What makes a minibinder better against a BolA family regulator, edit by edit

The residue to look at first on this target is a tyrosine on a helix, a broad aromatic ring with a hydroxyl that can hydrogen bond. The target is a eukaryotic BolA family transcriptional regulator, and the sequence shown may be one domain of it. The binder is an 82-residue minibinder. Nothing here was measured in a lab: the structures and the effects on binding are all computational predictions.

Target sequence: MAQSFTGPQSEAISRKLGDALQPSRLQVVNESHLHAGHMGNPDGAADAETHFRVEVISEAFQGKPMVARHRMVYGLLQHELNSGVHALALKTKTPSEAGQ

Starting binder sequence: QYEEEIEELLEYLLEDLREEVIQILEKLAAETVSDYLRRIYKELIKILREHKDNSKEVVIKFLKENGMSIETFVFLMMVQMQ

The two are predicted to dock like this:
């Protein structure tokens, strides 16, 4: 059973990245609880969705440097970034880079 | 290195595209339903208007203190400029 809260932002991120990048692996983890009560997370709510760790393994990243890969992900998630998501910690690899 | 590339992009945004960044921040502040993000965007606008010569260092410190990563800020600005 997952320990982190999973709500509408988590679901939207997973859906959008899944649809656009068709990843062989997608992990979206809400890490907002690690920032509760800190100056950067003033809400502190148990259901906060402000900080995410995201691992995406996709052929769509083939031939792209990391800046271009991360720009693709941020471009896909503009709505979430302006509706409450403050930070994304990204790992973006091709299946070959991930040993698949 | 990636970290260096992100800092170079930040410097470019703040030095060469300052007015565009301010306009984007004003747009995002008007659109967001998040009081926290609105405050962040408004403070960043104030920093950019007041610190023409050293805004990069002030922005980095502000973002760190408020929990928005430099990467997040840089890419948010860049994707809004499309």
């Amino acid at each position: 059973m997952a320990q982190s809260f999973t709500g509408p932002q988590s679901e939207a991120i997973s859906r959008k990245l899944g649809d656009a990048l068709q990843p062989s692996r997608l992990q979206v983890v809400n890490e907002s609880h690690l920032h509760a009560g800190h100056m950067g997370n003033p809400d502190g709510a148990a259901d906060a969705e402000t900080h995410f760790r995201v691992e995406v393994i996709s052929e769509a990243f083939q031939g792209k440097p990391m800046v271009a890969r991360h720009r693709m992900v941020y471009g896909l998630l503009q709505h979430e970034l302006n509706s409450g998501v403050h930070a994304l910690a990204l790992k973006t690899k091709t299946p070959s880079e991930a040993g698949q | 290195q990636y970290e260096e590339e992100i800092e170079e992009l930040l410097e470019y945004l703040l030095e060469d595209l300052r007015e565009e960044v301010i306009q984007i921040l004003e747009k995002l502040a008007a659109e967001t339903v998040s009081d926290y993000l609105r405050r962040i965007y408004k403070e960043l606008i104030k920093i950019l208007r007041e610190h023409k010569d050293n805004s990069k260092e002030v922005v980095i410190k502000f973002l760190k203190e408020n929990g928005m990563s430099i990467e997040t800020f840089v890419f948010l600005m860049m994707v809004q400029m499309q």

That tyrosine is target Tyr74. Around it on the same face are target Met66, Val67, His70 and Arg71, then Gln78 and Leu81. Beyond these lie Asn82, Ser83, Gly84 and His86, with Met39 and Gly40 on a nearby loop. In the starting model, binder helix 4 covers Tyr74 with Glu71, Thr72, Phe75 and Val79. Binder helix 1 brings Tyr2 to Met66, Val67 and His70, and binder helix 2 lays Tyr36 and Leu37 near His86. Each trial below is compared with the working design, meaning the best version so far.

Trial 1 is Leu76 to Gln, on binder helix 4. The leucine sits at the edge of the interface and only grazes target Leu81. Predicted affinity increases, and Gln76 enters the working design. The new side chain hydrogen bonds to target Gln78 and packs against Leu81. A likely reason is that a polar, fairly long side chain can serve both a polar and a greasy neighbor.

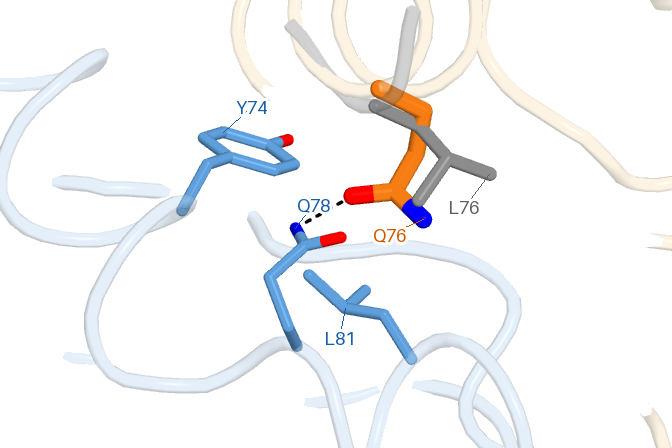
Close-up of Leu76 to Gln, old side chain gray and new one orange, with target Tyr74, Gln78 and Leu81 in blue. Each close-up shows one of several predicted models, with close polar atoms joined by dashes; a bond that most other predictions lack is treated as absent in the text.

Trial 2 pairs Arg39 to Asp with Phe75 to Ser. Arg39, on helix 2, is loosely placed near target Met39, while Phe75 packs against target Val67, His70, Arg71 and Tyr74. Predicted affinity decreases sharply, so the working design stays as it was. The binder is modelled in a different pose, where Ser75 touches Tyr74 and hydrogen bonds to the backbone of Leu88, and Asp39 has no lasting contact. Losing a large aromatic side chain probably hurts, but the pair can't be separated.

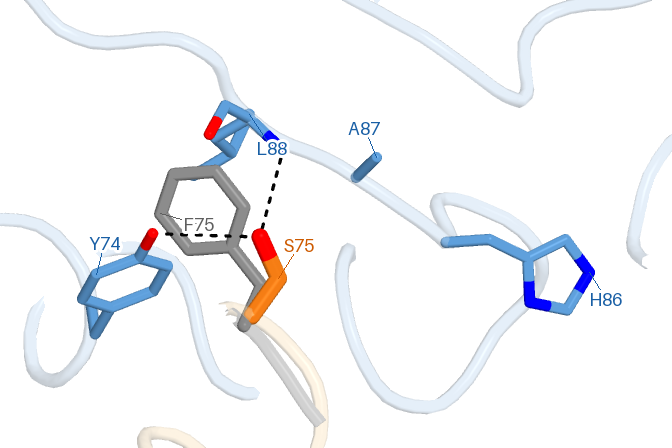
Close-up of Phe75 to Ser, the old binder laid onto the new pose, with target Tyr74, His86, Ala87 and Leu88.

Trial 3 is Tyr2 to Phe, on helix 1. The tyrosine packs on target Met66, Val67 and His70 and hydrogen bonds to His70. The edit is computed to be neutral, and Tyr2 is kept. Phe2 packs on the same three residues without the hydrogen bond, which suggests that the aromatic ring does most of the work here.

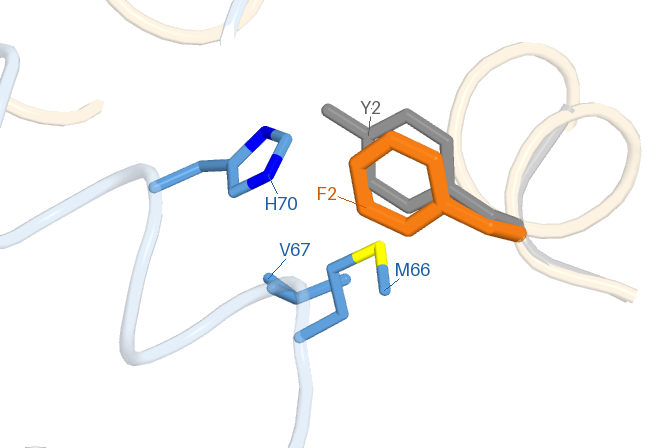
Close-up of Tyr2 to Phe, with target Met66, Val67 and His70.

Trial 4 is Asn66 to Leu, on helix 3, where the asparagine packs on target Met39. This one is computed to be unfavorable, and Asn66 stays. Leu66 still packs on Met39, and its backbone now hydrogen bonds with the backbone of target Gly40. Those contacts look no poorer than before, so they don't explain the drop.

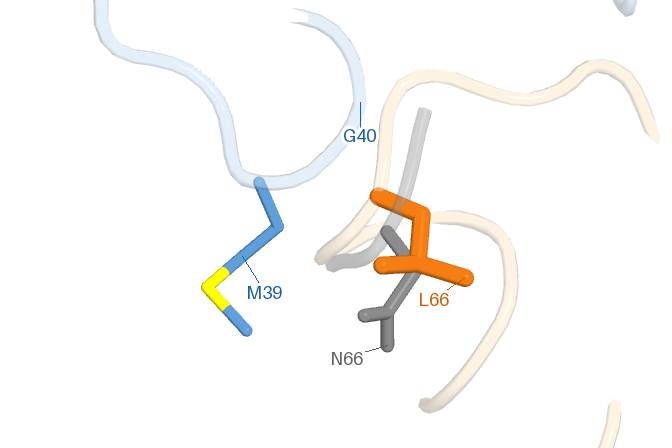
Close-up of Asn66 to Leu, with target Met39 and Gly40.

Trial 5 is Glu65 to Lys, next door on helix 3. The glutamate is only marginally in reach of target Met39. Predicted affinity is essentially unchanged, and the working design keeps Glu65. Lys65 is just as marginal, so reversing the charge has little to act on.

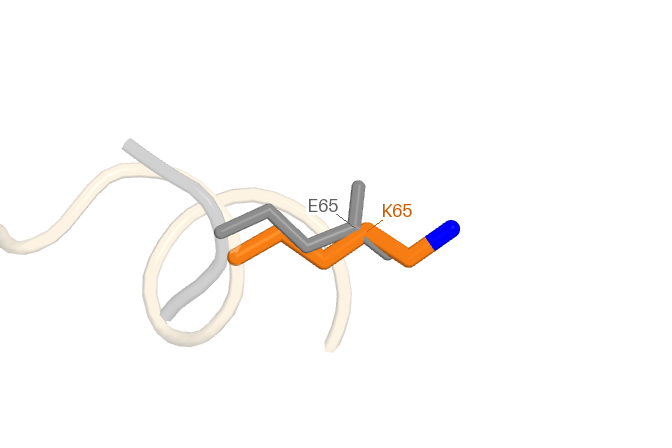
Close-up of Glu65 to Lys, with no target residue close enough to be drawn.

Trial 6 is Met78 to Leu, on helix 4. The methionine packs on target Arg71, and its backbone hydrogen bonds to the same arginine. The prediction comes out level, and Met78 remains. Leu78 keeps the backbone hydrogen bond but loses the side-chain packing, while binder Thr72 gains contact with target His86. Leucine is also hydrophobic and of similar size, which may be why the swap is tolerated.

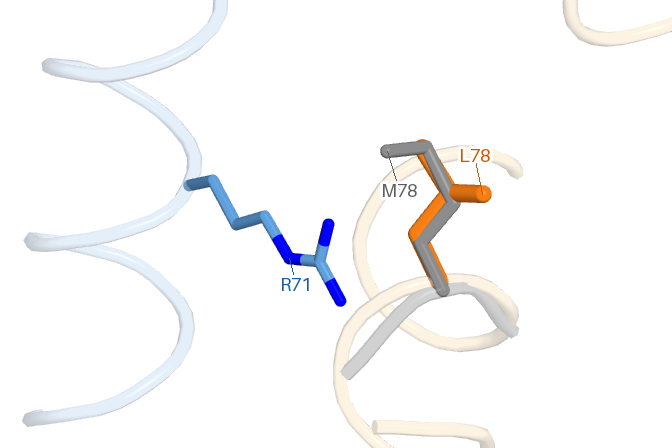
Close-up of Met78 to Leu, with target Arg71.

Trial 7 combines Leu28 to Asn, on helix 1, with Leu37 to Arg, on helix 2. Leu28 lies at the margin of target Asn82, and Leu37 packs on that same residue. Together they are computed to be unfavorable, and both leucines stay. Asn28 is as peripheral as before. Arg37 hydrogen bonds to the backbone of target Leu81, Val85 and His86 and packs on Leu81. One possible reading is that these new hydrogen bonds don't repay the cost of placing a long, charged side chain where a leucine sat, though the trial doesn't isolate either edit.

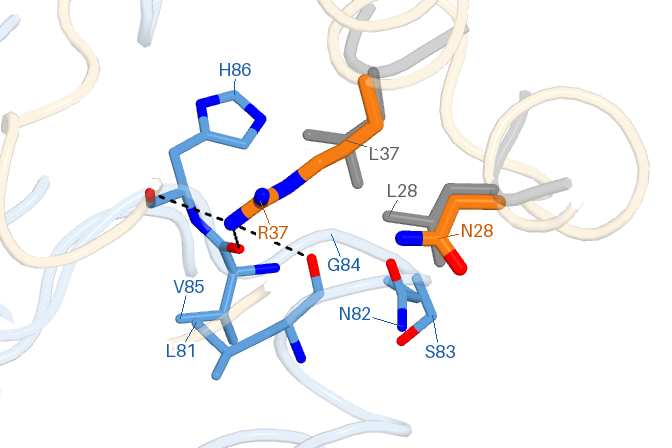
Close-up of Leu37 to Arg and Leu28 to Asn, with target Leu81, Asn82, Ser83, Gly84, Val85 and His86.

Trial 8 is Glu71 to Asp, on helix 4. The glutamate hydrogen bonds to target His70 and Tyr74 and packs on Tyr74. Predicted affinity stays about where it was, and Glu71 is retained. The shorter Asp71 loses both hydrogen bonds and only skims Tyr74. It does keep the negative charge, which may be what matters.

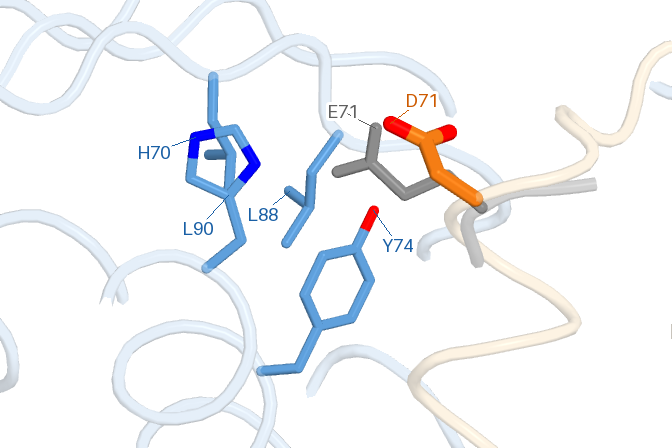
Close-up of Glu71 to Asp, with target His70, Tyr74, Leu88 and Leu90.

Trial 9 returns to position 76 with Gln76 to Val. The glutamine hydrogen bonds to target Gln78 and packs on Leu81. The result is a tie, and Gln76 stays. Val76 gives up the hydrogen bond but still packs on Leu81. Since the original leucine had little contact there, packing on Leu81 may count for more than the hydrogen bond.

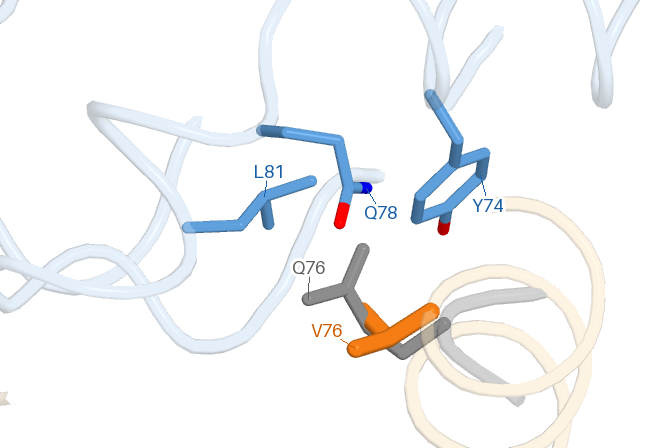
Close-up of Gln76 to Val, with target Tyr74, Gln78 and Leu81.

Trial 10 is Gln82 to Tyr, at the binder's C-terminal end, where the glutamine packs on target Arg71. Predicted affinity decreases, and the edit is dropped. Tyr82 still packs on Arg71, but elsewhere binder Tyr36 and Asn66 lose their packing on target Met39, and the Met78 backbone loses its hydrogen bond to Arg71. Those losses may contribute, though how this edit would cause them isn't clear from the contacts.

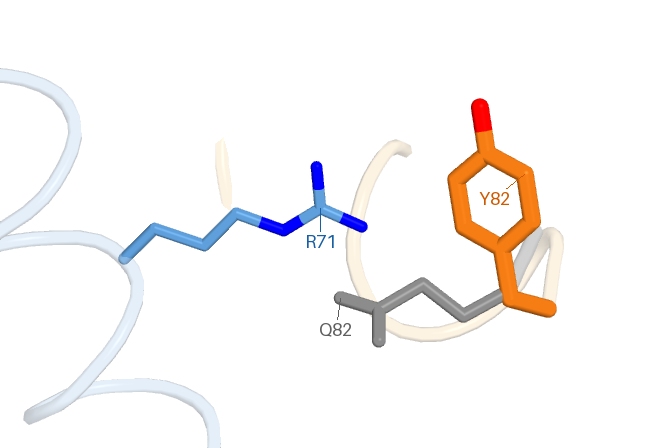
Close-up of Gln82 to Tyr, with target Arg71.

Trial 11 is Glu71 to Met, at the position that hydrogen bonds to target His70 and Tyr74. It is computed to be unfavorable, and the glutamate stays. Met71 packs on both residues but can't hydrogen bond through its side chain in the same way, and binder Tyr2 loses its hydrogen bond to His70. Aspartate held level here despite losing its hydrogen bonds, so the missing negative charge is the likelier reason.

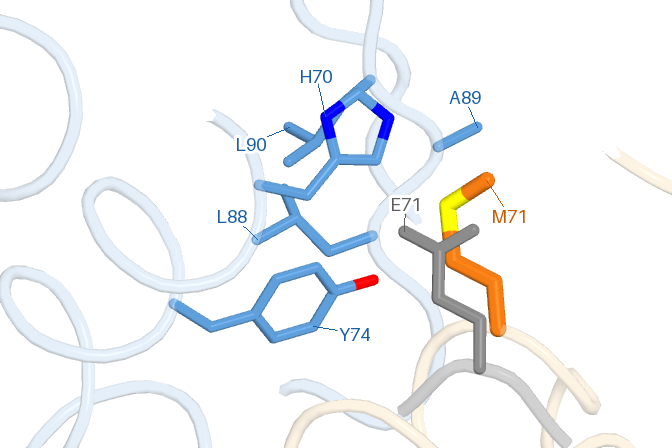
Close-up of Glu71 to Met, with target His70, Tyr74, Leu88, Ala89 and Leu90.

Trial 12 is Glu31 to Arg, near the end of helix 1, where the glutamate sits at the fringe of target Asn82. No real change is predicted, and Glu31 is kept. Arg31 has no steady contact. Binder Thr72 gains contacts with target His86, Ala87 and the Leu88 backbone, while Glu71 loses its hydrogen bond to Tyr74. The position seems too peripheral for charge to matter much.

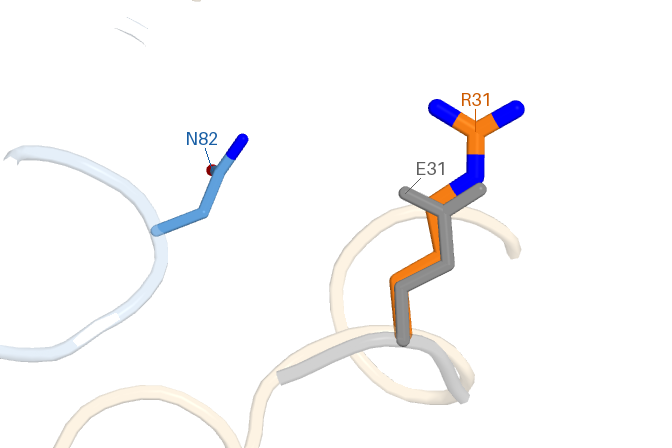
Close-up of Glu31 to Arg, with target Asn82.

Trial 13 is Leu37 to Tyr, tested alone, where the leucine packs on target Asn82. Predicted affinity falls by a large margin, and Leu37 stays. Tyr37 actually gains contacts, packing on Gly84 and His86 and hydrogen bonding to His86 and the Gly84 backbone. Meanwhile binder Thr32, Val33 and Gln76 lose contacts with Asn82, Ser83 and Gln78. The bulkier side chain probably disturbs its surroundings more than its own contacts repay.

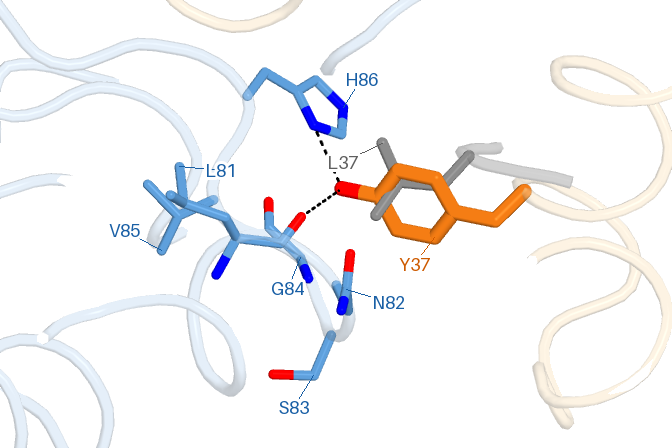
Close-up of Leu37 to Tyr, with target Leu81, Asn82, Ser83, Gly84, Val85 and His86.

Trial 14 is Glu65 to Gln, back at the marginal position near target Met39. The computed effect is flat, and Glu65 stays. Gln65 gains a hydrogen bond between its backbone and that of Met39. As with lysine, changing the charge here makes little difference.

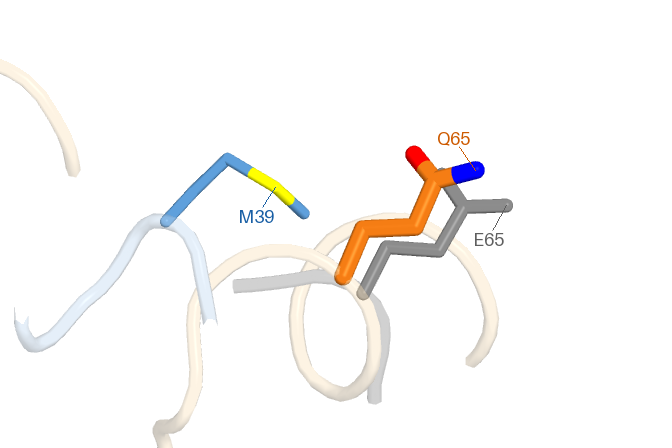
Close-up of Glu65 to Gln, with target Met39.

Trial 15 is Glu31 to Phe, again beside target Asn82. Predicted affinity neither rises nor falls appreciably, and the glutamate stays. Phe31 packs on Asn82, and binder Thr72 gains contacts with Ala87 and the Leu88 backbone. A greasy ring against a polar asparagine may simply offer little.

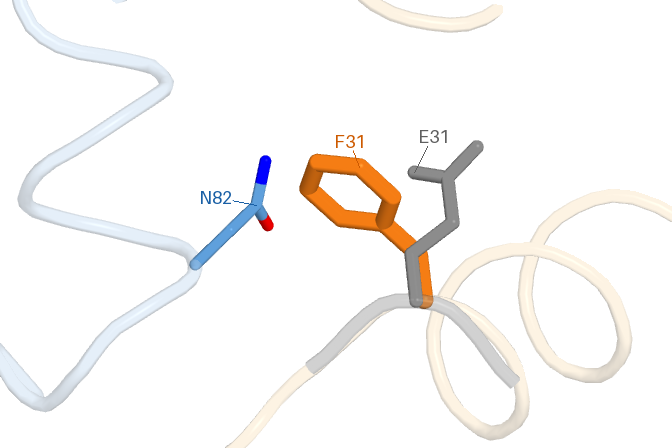
Close-up of Glu31 to Phe, with target Asn82.

Trial 16 joins Tyr36 to Trp with Leu37 to Phe, both on helix 2. Tyr36 packs on target Met39, Gly40 and His86, and Leu37 on Asn82. The pair is computed to be unfavorable, and neither edit is kept. Trp36 retains only His86, while Phe37 spreads over Asn82, Ser83, Gly84 and His86. Two larger side chains side by side may crowd this region, but the blame can't be divided between them.

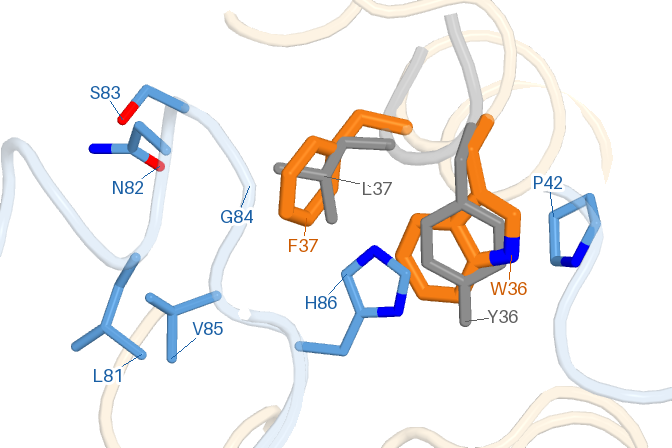
Close-up of Leu37 to Phe and Tyr36 to Trp, with target Pro42, Leu81, Asn82, Ser83, Gly84, Val85 and His86.

Trial 17 joins Tyr36 to Thr with Phe75 to Met. Tyr36 has the contacts just described, and Phe75 packs on target Val67, His70, Arg71 and Tyr74. Predicted affinity increases, and both edits enter the working design. Thr36 touches only His86, while Met75 covers the same four residues as the phenylalanine. Methionine is hydrophobic and flexible enough to suit that patch, but no trial shows which edit brings the gain.

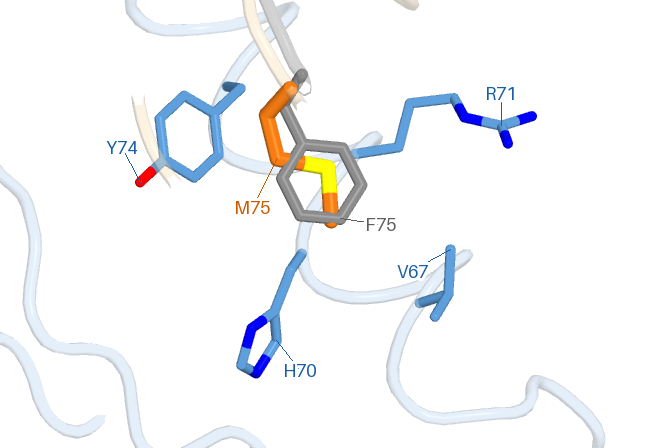
Close-up of Phe75 to Met, with target Val67, His70, Arg71 and Tyr74.

That version is the overall best, differing from the start by Tyr36 to Thr, Phe75 to Met and Leu76 to Gln. It is predicted to bind better than the starting design.

Final binder sequence: QYEEEIEELLEYLLEDLREEVIQILEKLAAETVSDTLRRIYKELIKILREHKDNSKEVVIKFLKENGMSIETFVMQMMVQMQ

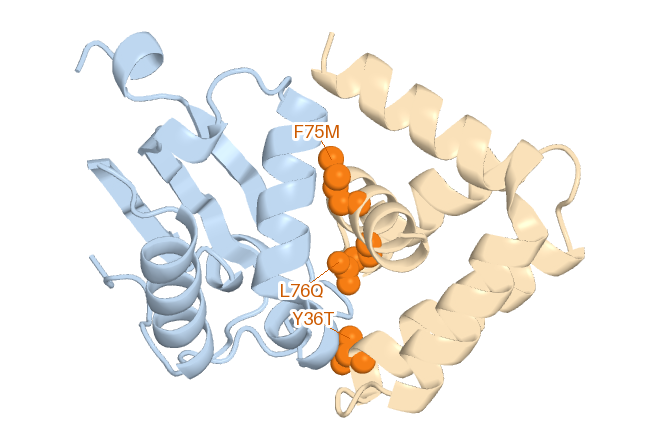
The whole final complex, target pale blue and binder pale orange, with the side chains that differ from the start as orange spheres.

So what does this target want from a binder? The predictions favor a large hydrophobic side chain at binder position 75, over target Val67, His70, Arg71 and Tyr74. Phenylalanine and methionine both cover that patch; serine appears only in a failed pair. Position 2 wants an aromatic ring against Met66, Val67 and His70, with or without the hydroxyl. Position 71 favors an acidic side chain near His70 and Tyr74, and methionine is a poor substitute. At position 76, glutamine or valine packing on Leu81 does better than the original leucine.

Position 37 is best left as leucine. Tyrosine fails there alone, and arginine and phenylalanine fail in company, so larger side chains look risky even when they add contacts. Position 36 accepts threonine alongside Met75, while tryptophan is seen only in a losing pair. Keep Asn66 and Gln82, whose tested replacements are unfavorable. Positions 31 and 65 tolerate changes of charge but offer little to gain. The broader lesson is to avoid counting contacts as proof of improvement: several edits here add hydrogen bonds or packing and are still predicted to bind less well.